# Side-chain swaps in a minibinder against a VapC family toxin

The target was a type II toxin-antitoxin system VapC family toxin from Verrucomicrobiales.

Target sequence: MDYLLDTHTLLRALFEPTKLGKKTRKLIEDTLNSIHVSPISYWEISLKHGLGKLILPKTDPSEIPQACRDQGFTASPASADVLSTFHQLPVNADHRDPFKRLIIWQAIQNGHALVSRDRSMAFYIDHGLKLAK

Starting binder: MSSHIEPGERVIINFLGNRIVFSREGDYYVARGEDFVLRVPVDQIFEKSEDEIEASNSFGEPANEKELDKIINAFWMLKRIIKKRREAAARQ

This is the structural model for those sequences.
């Protein structure tokens, strides 16, 4: 099964896995699953860290890609087609975070199940998003 | 070919500045970190992996949250190592 982590879930997996839900920990632990990380998450982390809006304990954002590789997470590129067609994702007036919206679009286009605890994701199910359960 | 940690072998895992050393003592993998020693039943690699990772100290007390945060990532890496060994052993 191919899963794409949102940024919050990624940070929990790397730094505070006890704060993940039991089902999320099990899907990451299961070696038959492919766990994907988007480059949009790396950019979001670096940007927010530089703005002082995200604290990484004893870790620089530049270390995150290697930590993901060490865990066997797959780098899932945001292709030119994903990026250039992002405008086709319907706008939800209550959900405007461009990092999450682009990660959602990537999940839809690649057929990956998104791993997220954000309740605003329900809007996107009607638009082709699969959510990990 | 071994499908788990060999007697006398130490598997050292470094993850985000946390160094955990695994060895096998009977029916347990022993995880040694900077300030803890925890036991994880070997069955969790093969039989109990559908549940949460179970780790306890030598008195049988469950690992606390800070200890678990440090060893869960190392255990996920260990499981992949063991899986690769099992796959290699299954080839002719």
């Amino acid at each position: 099964m191919d899963y794409l982590l949102d940024t919050h879930t990624l940070l929990r997996a790397l730094f505070e896995p006890t704060k993940l839900g039991k089902k999320t920990r099990k899907l990451i632990e299961d070696t038959l699953n492919s766990i994907h990380v988007s480059p949009i998450s790396y950019w979001e982390i670096s940007l927010k860290h530089g703005l002082g809006k995200l604290i990484l304990p004893k870790t620089d954002p530049s270390e995150i890609p290697q930590a993901c590789r060490d865990q066997g997470f797959t780098a899932s590129p945001a292709s030119a087609d994903v990026l250039s067609t992002f405008h086709q994702l319907p706008v939800n007036a209550d959900h405007r975070d461009p990092f999450k919206r682009l990660i959602i679009w990537q999940a839809i286009q690649n057929g990956h199940a998104l791993v997220s605890r954000d309740r605003s994701m329900a809007f996107y199910i009607d638009h082709g998003l699969k959510l990990a359960k | 070919m071994s499908s788990h940690i060999e007697p006398g072998e130490r598997v050292i895992i470094n993850f985000l500045g946390n160094r955990i050393v695994f060895s096998r003592e009977g029916d347990y993998y022993v995880a040694r970190g900077e300030d803890f020693v925890l036991r994880v039943p070997v069955d969790q690699i093969f039989e109990k992996s559908e549940d949460e990772i179970e780790a306890s100290n030598s008195f049988g007390e469950p690992a606390n949250e800070k200890e678990l945060d440090k060893i869960i990532n190392a255990f996920w890496m260990l499981k992949r190592i063991i899986k690769k060994r099992r796959e290699a052993a299954a080839r002719q």

However plausible they look, the structures and binding effects described here were computed, and none was measured.

## I72A and K83S

Per the model, I72A with K83S probably lowered affinity sharply, so the starting binder remained the parent. In the binder's helix, Ala72 still touched target Pro17, but offered less nonpolar surface than isoleucine. Ser83 hardly reached target Thr31, to which Lys83 had hydrogen-bonded, and binder Glu65 lost its salt bridge to target Lys19. Either shortened side chain could have been responsible.

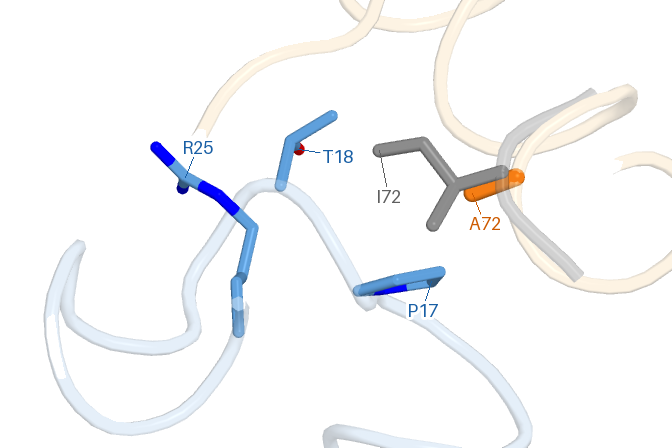
I72A beside target Pro17, Thr18 and Arg25, with the old side chain gray, the new one orange and target residues blue. In every panel, a dashed line is a polar contact in that particular model; the description keeps to bonds found in a majority of the models.

## F15V and F75R

For this binder, F15V with F75R was predicted to hinder binding, and the pair was dropped. Phe15, on the binder's first strand, had rested against target Leu14, Ala67, Asp70 and Gln71, whereas valine made no lasting contact. Arg75 in the helix gained a salt bridge to target Glu29, apparently too little to offset the missing ring.

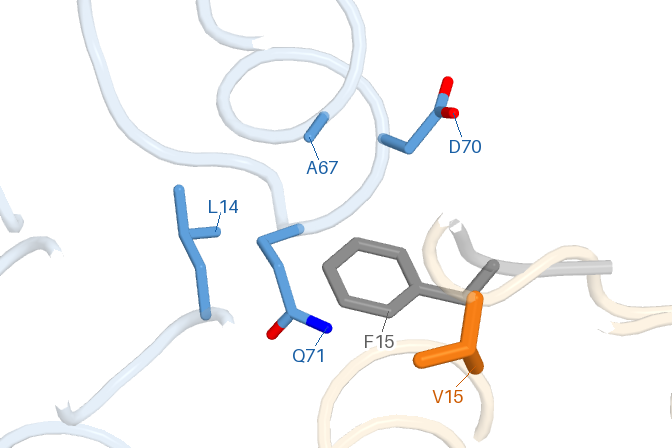
F15V with target Leu14, Ala67, Asp70 and Gln71.

## E50Y and F75K

Of the parent and the E50Y/F75K mutant, the better predicted binder was the mutant, which became the new parent. Binder loop residue Glu50 had only grazed target Lys22 and Lys26, while Tyr50 lay against target Glu29. Lys75 formed a salt bridge to that same glutamate, which Phe75 had scarcely touched. Better packing or better charge matching may have helped, but the shares of the two swaps could not be separated.

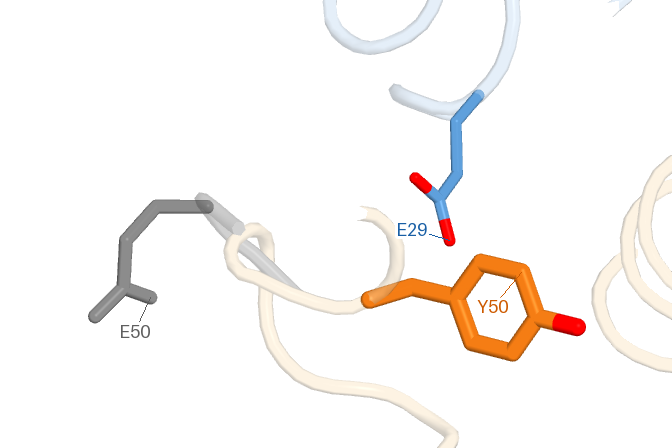
E50Y near target Glu29, with the old binder overlaid on the new pose.

## N73A and K84R

The prediction for N73A with K84R was that it seemed to help binding, and both helix swaps were carried forward. Ala73 kept a backbone hydrogen bond to target Gln71 but gave up asparagine's contacts with target Leu14 and Pro17. Arg84 just brushed target Gly72, where lysine had made no stable contact. Elsewhere, binder Ile13 met target Asp70 and binder Lys79 met target Thr31, so the benefit may have been indirect.

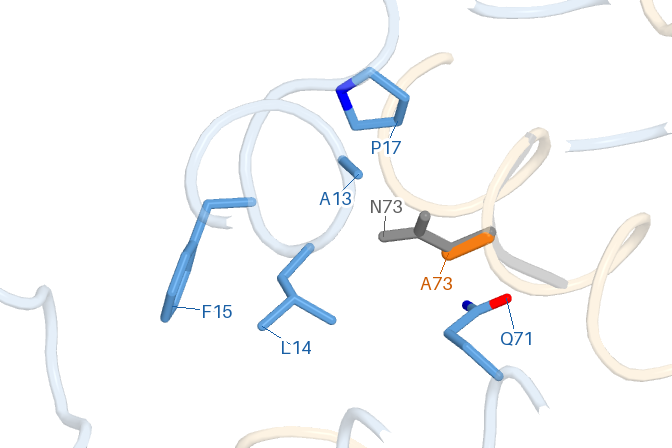
N73A among target Ala13, Leu14, Phe15, Pro17 and Gln71.

## A73R and W76F

According to the model, A73R with W76F probably reduced affinity, and the parent stood. Arg73 added contacts that alanine lacked, including a hydrogen bond to the backbone of target Leu14. Phe76 kept most of tryptophan's neighbors but lost target Gln71, and contacts shifted around binder Ile13, Phe15 and Leu16. The smaller ring may have filled its site less well, or the long arginine may have disturbed the fit.

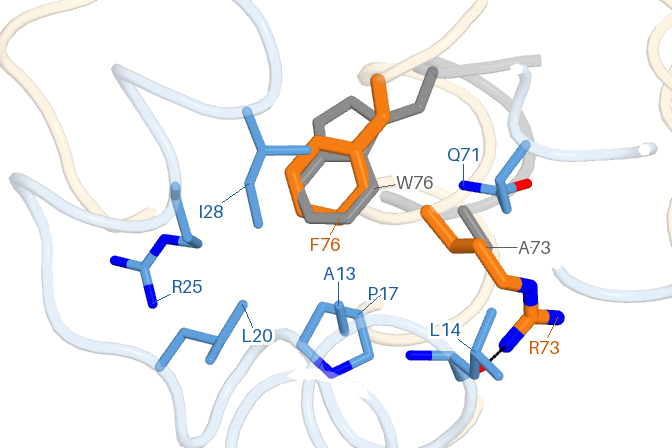
W76F and A73R with target Ala13, Leu14, Pro17, Leu20, Arg25, Ile28 and Gln71.

## F46L and D69V

In this binder, F46L with D69V hindered modelled binding and was not kept. Binder Asp69 had sat against target Glu16, Pro17 and Thr18, hydrogen-bonding to both the backbone and side chain of Thr18. Valine, whose side chain cannot form such bonds, touched only Pro17. In the binder's loop, Leu46 also lost most of phenylalanine's contact with target Thr31, so both swaps may have contributed.

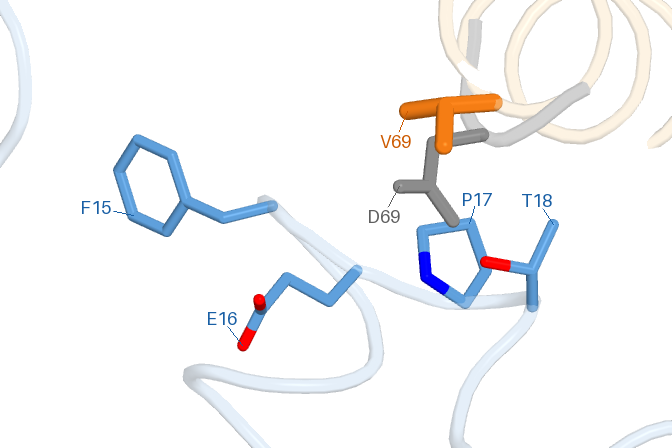
D69V facing target Phe15, Glu16, Pro17 and Thr18.

## K75Y

Between the parent and the K75Y mutant, the model favored the mutant, which took over as parent. Tyr75 gave up lysine's salt bridge and only skimmed target Glu29, and binder Lys79 lost its bridge to that residue too. In exchange, binder Ser49, Trp76 and the backbone of Tyr50 all gained hydrogen bonds to Glu29. This lone swap therefore seemed to work by letting its neighbors settle around the glutamate.

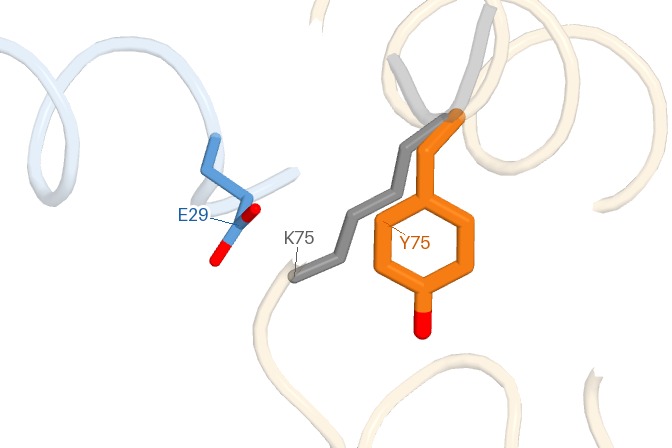
K75Y next to target Glu29.

## D69N and W76Q

In the prediction, D69N with W76Q appeared to hurt binding, and the mutant was set aside. Asn69 preserved all of aspartate's contacts. Binder Trp76, however, had spanned target Ala13, Pro17, Arg25, Ile28, Glu29 and Gln71, while glutamine packed only against Gln71 and hydrogen-bonded to the backbones of Ile28 and Gln71. Losing the broad indole surface was the likelier cause.

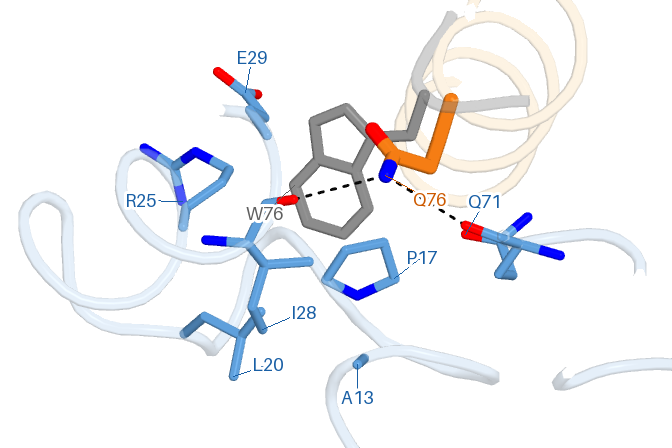
W76Q amid target Ala13, Pro17, Leu20, Arg25, Ile28, Glu29 and Gln71.

## S49Y and Y50K

Per the model, the loop swaps S49Y and Y50K probably weakened affinity, so neither was retained. Tyr49 leaned on target Lys26 in place of serine's hydrogen bond to target Glu29. Lys50 held no steady contact, whereas tyrosine had engaged target Arg25 and Glu29. Binder Trp76 also lost its bond to Glu29, suggesting that the network around this glutamate mattered.

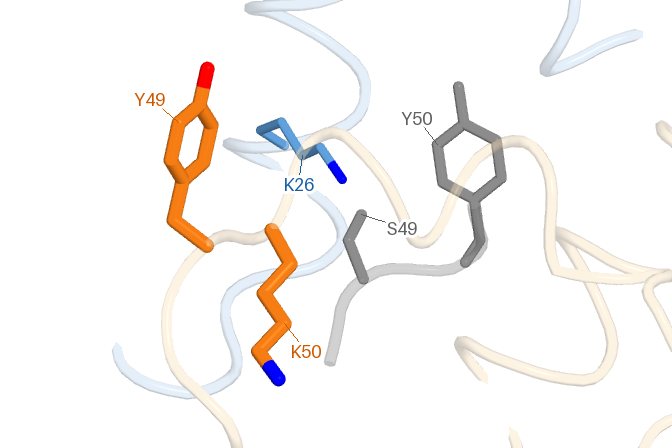
S49Y and Y50K near target Lys26, with the old binder overlaid on the new pose.

## A73N and R80Q

For this binder, A73N with R80Q was predicted to be about neutral, leaving the parent in place. Asn73 added hydrogen bonds to target Ala13 and Gln71 and packed against target Pro17. Gln80 lay on target Gln71 and Gly72, whereas arginine had bonded to the backbone of target Ile28 and touched Thr31. Both positions may have been tolerant, or their effects may have cancelled.

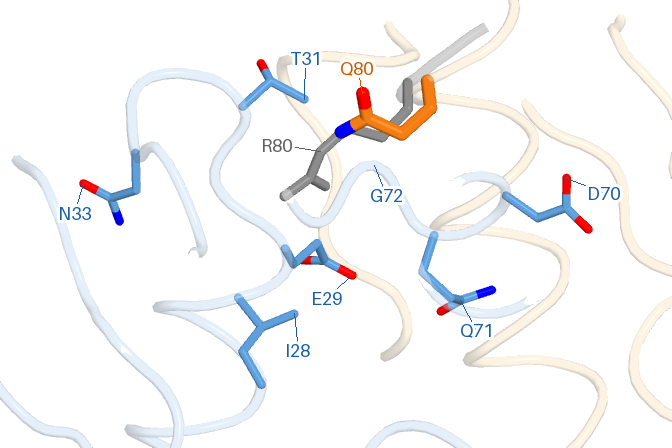
R80Q with target Ile28, Glu29, Thr31, Asn33, Asp70, Gln71 and Gly72.

## Y50W

Of the parent and the Y50W mutant, neither was clearly the better predicted binder, and tyrosine stayed. Trp50 lost the hydrogen bond and packing with target Arg25, but kept its backbone bond to target Glu29 and lay against that residue. Another large aromatic side chain thus seemed able to do the job without Arg25.

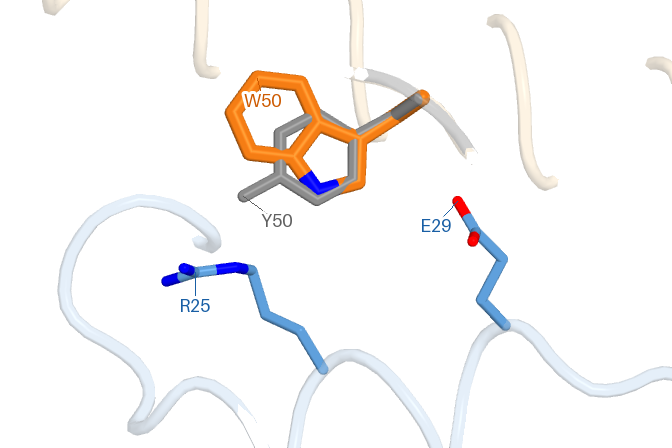
Y50W beside target Arg25 and Glu29.

## F15L and K83E

The computed verdict on F15L with K83E was that it seemed to hurt binding, and the parent was kept. Binder Leu15 reached only target Ala67, giving up the ring's contacts with Leu14, Asp70 and Gln71. Glu83 touched target Thr31 as lysine had, and binder Arg80 gained hydrogen bonds to the nearby target backbone. The lost packing echoed F15V, although the charge reversal could also have cost something.

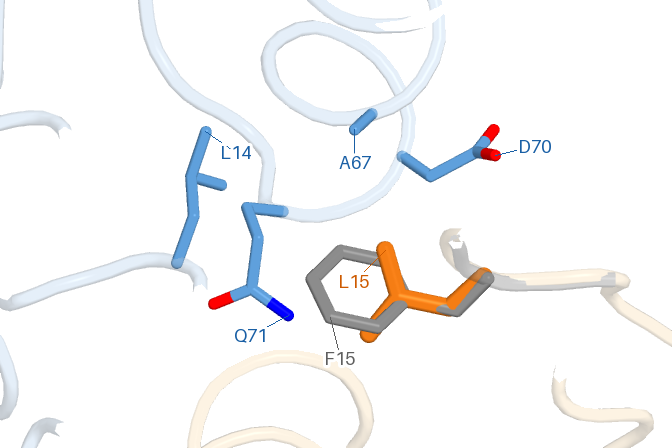
F15L with target Leu14, Ala67, Asp70 and Gln71.

## D69N and A73S

By the model's estimate, D69N with A73S probably left affinity about unchanged, and the mutant was not adopted. Asn69 reproduced aspartate's hydrogen bonds to target Thr18, which gained another from binder Glu65. Ser73 kept alanine's backbone bond to target Gln71. Binder position 69 therefore appeared to need hydrogen bonding more than a negative charge.

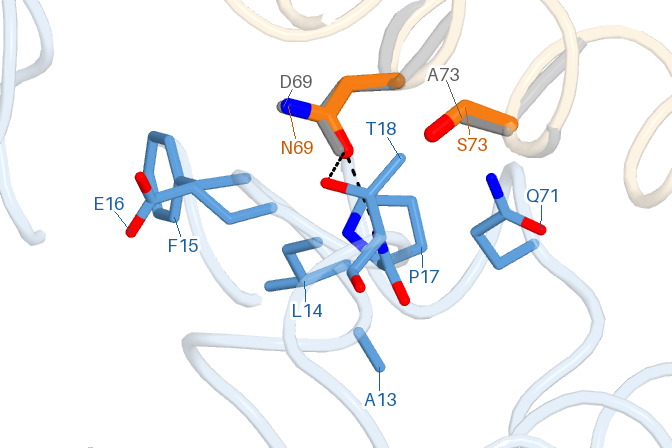
D69N and A73S with target Ala13, Leu14, Phe15, Glu16, Pro17, Thr18 and Gln71.

## L68A and W76Q

In this binder, L68A with W76Q greatly hindered predicted binding and was discarded. Ala68 nearly lost leucine's contact with target Thr18, and Gln76 again traded broad packing for bonds to the target backbone. Binder Ile13, Phe15 and Ser49 also lost contacts. The drop exceeded that for D69N/W76Q, hinting that Leu68 mattered too, at least once the tryptophan was gone.

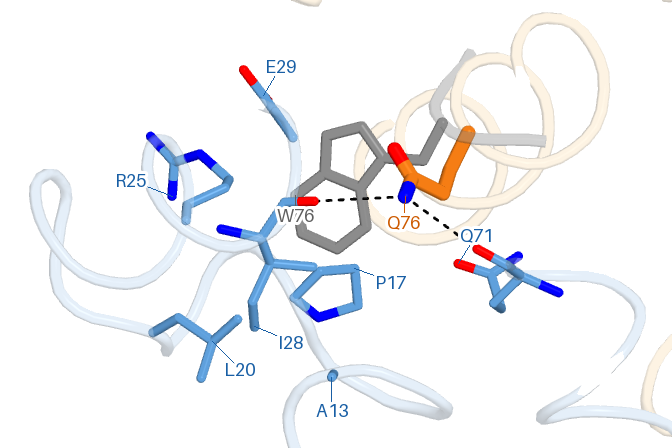
W76Q surrounded by target Ala13, Pro17, Leu20, Arg25, Ile28, Glu29 and Gln71.

## Y50L and L68I

Between the parent and the Y50L/L68I mutant, the parent was expected to bind better, and it remained. Ile68 touched target Thr18 as leucine had. Leu50, though, lost tyrosine's hold on target Arg25, and the hydrogen bonds from binder positions 49, 50 and 76 to target Glu29 all disappeared. An aromatic ring at position 50 may have helped hold the loop in place.

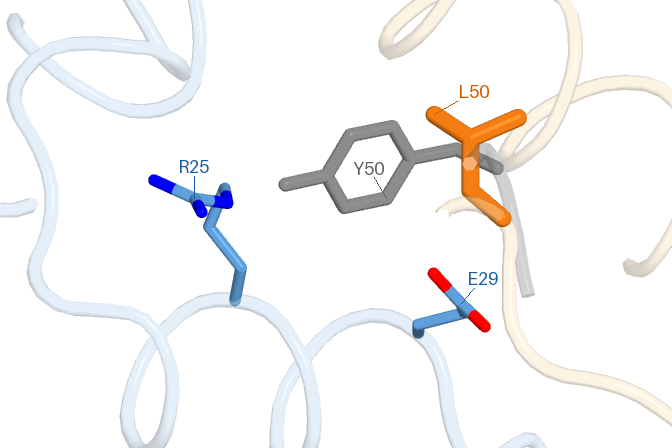
Y50L beside target Arg25 and Glu29.

## L16W and R80Q

As modelled, L16W with R80Q seemed to hurt binding, and the parent was unchanged. Binder loop residue Leu16 had nestled against target Leu14, Phe15 and Ala67. Tryptophan instead touched target Phe15 and Thr59 and bonded to the backbone of Leu14, which lost contact with the binder's own Phe15. Gln80 shifted to target Gln71 and Gly72, as in the neutral A73N/R80Q mutant, making the bulky Trp16 the likelier cause.

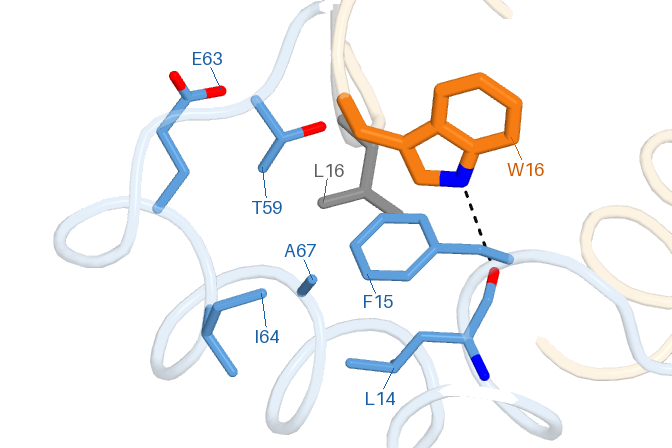
L16W with target Leu14, Phe15, Thr59, Glu63, Ile64 and Ala67.

## Final design: E50Y, N73A, F75Y and K84R

The best design was the K75Y mutant, which had inherited E50Y, N73A and K84R. It was predicted to bind far better than the starting binder, and its interface was modelled with confidence.

Final binder: MSSHIEPGERVIINFLGNRIVFSREGDYYVARGEDFVLRVPVDQIFEKSYDEIEASNSFGEPANEKELDKIIAAYWMLKRIIKRRREAAARQ

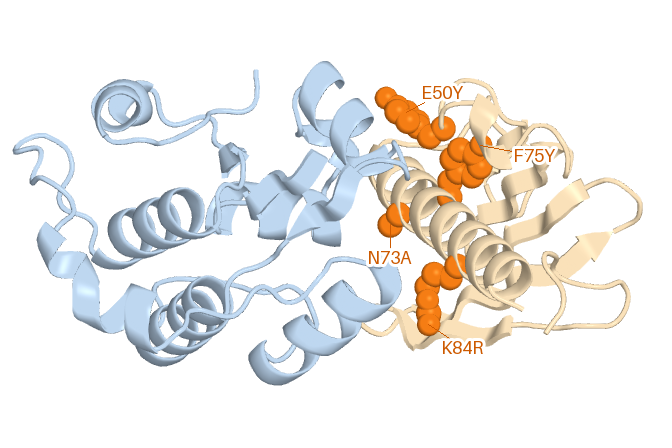
The whole final complex, with the target pale blue, the binder pale orange and side chains that differ from the start as orange spheres.

## What the predictions favored

The predictions favored two aromatic anchors on the binder: Trp76 across target Pro17, Ile28 and their neighbors, and Phe15 over target Leu14, Ala67, Asp70 and Gln71. Leu16, Leu68 and Ile72 supplied nonpolar support. Mutants that shrank the anchors, cut position 68 or 72 to alanine, or enlarged position 16 to tryptophan all fared worse, though each carried a second swap.

Among the polar contacts, target Thr18 was best matched by aspartate or asparagine at binder position 69, rather than valine. Target Glu29 was best served by hydrogen bonds from binder Ser49, Trp76 and the backbone of an aromatic residue 50, with tyrosine preferred over a salt-bridging lysine at position 75. Binder positions 73 and 80 looked more forgiving, although the Arg73 mutant lost ground. Above all, the predictions argued against giving up broad aromatic packing or breaking the hydrogen bonds around target Thr18 and Glu29.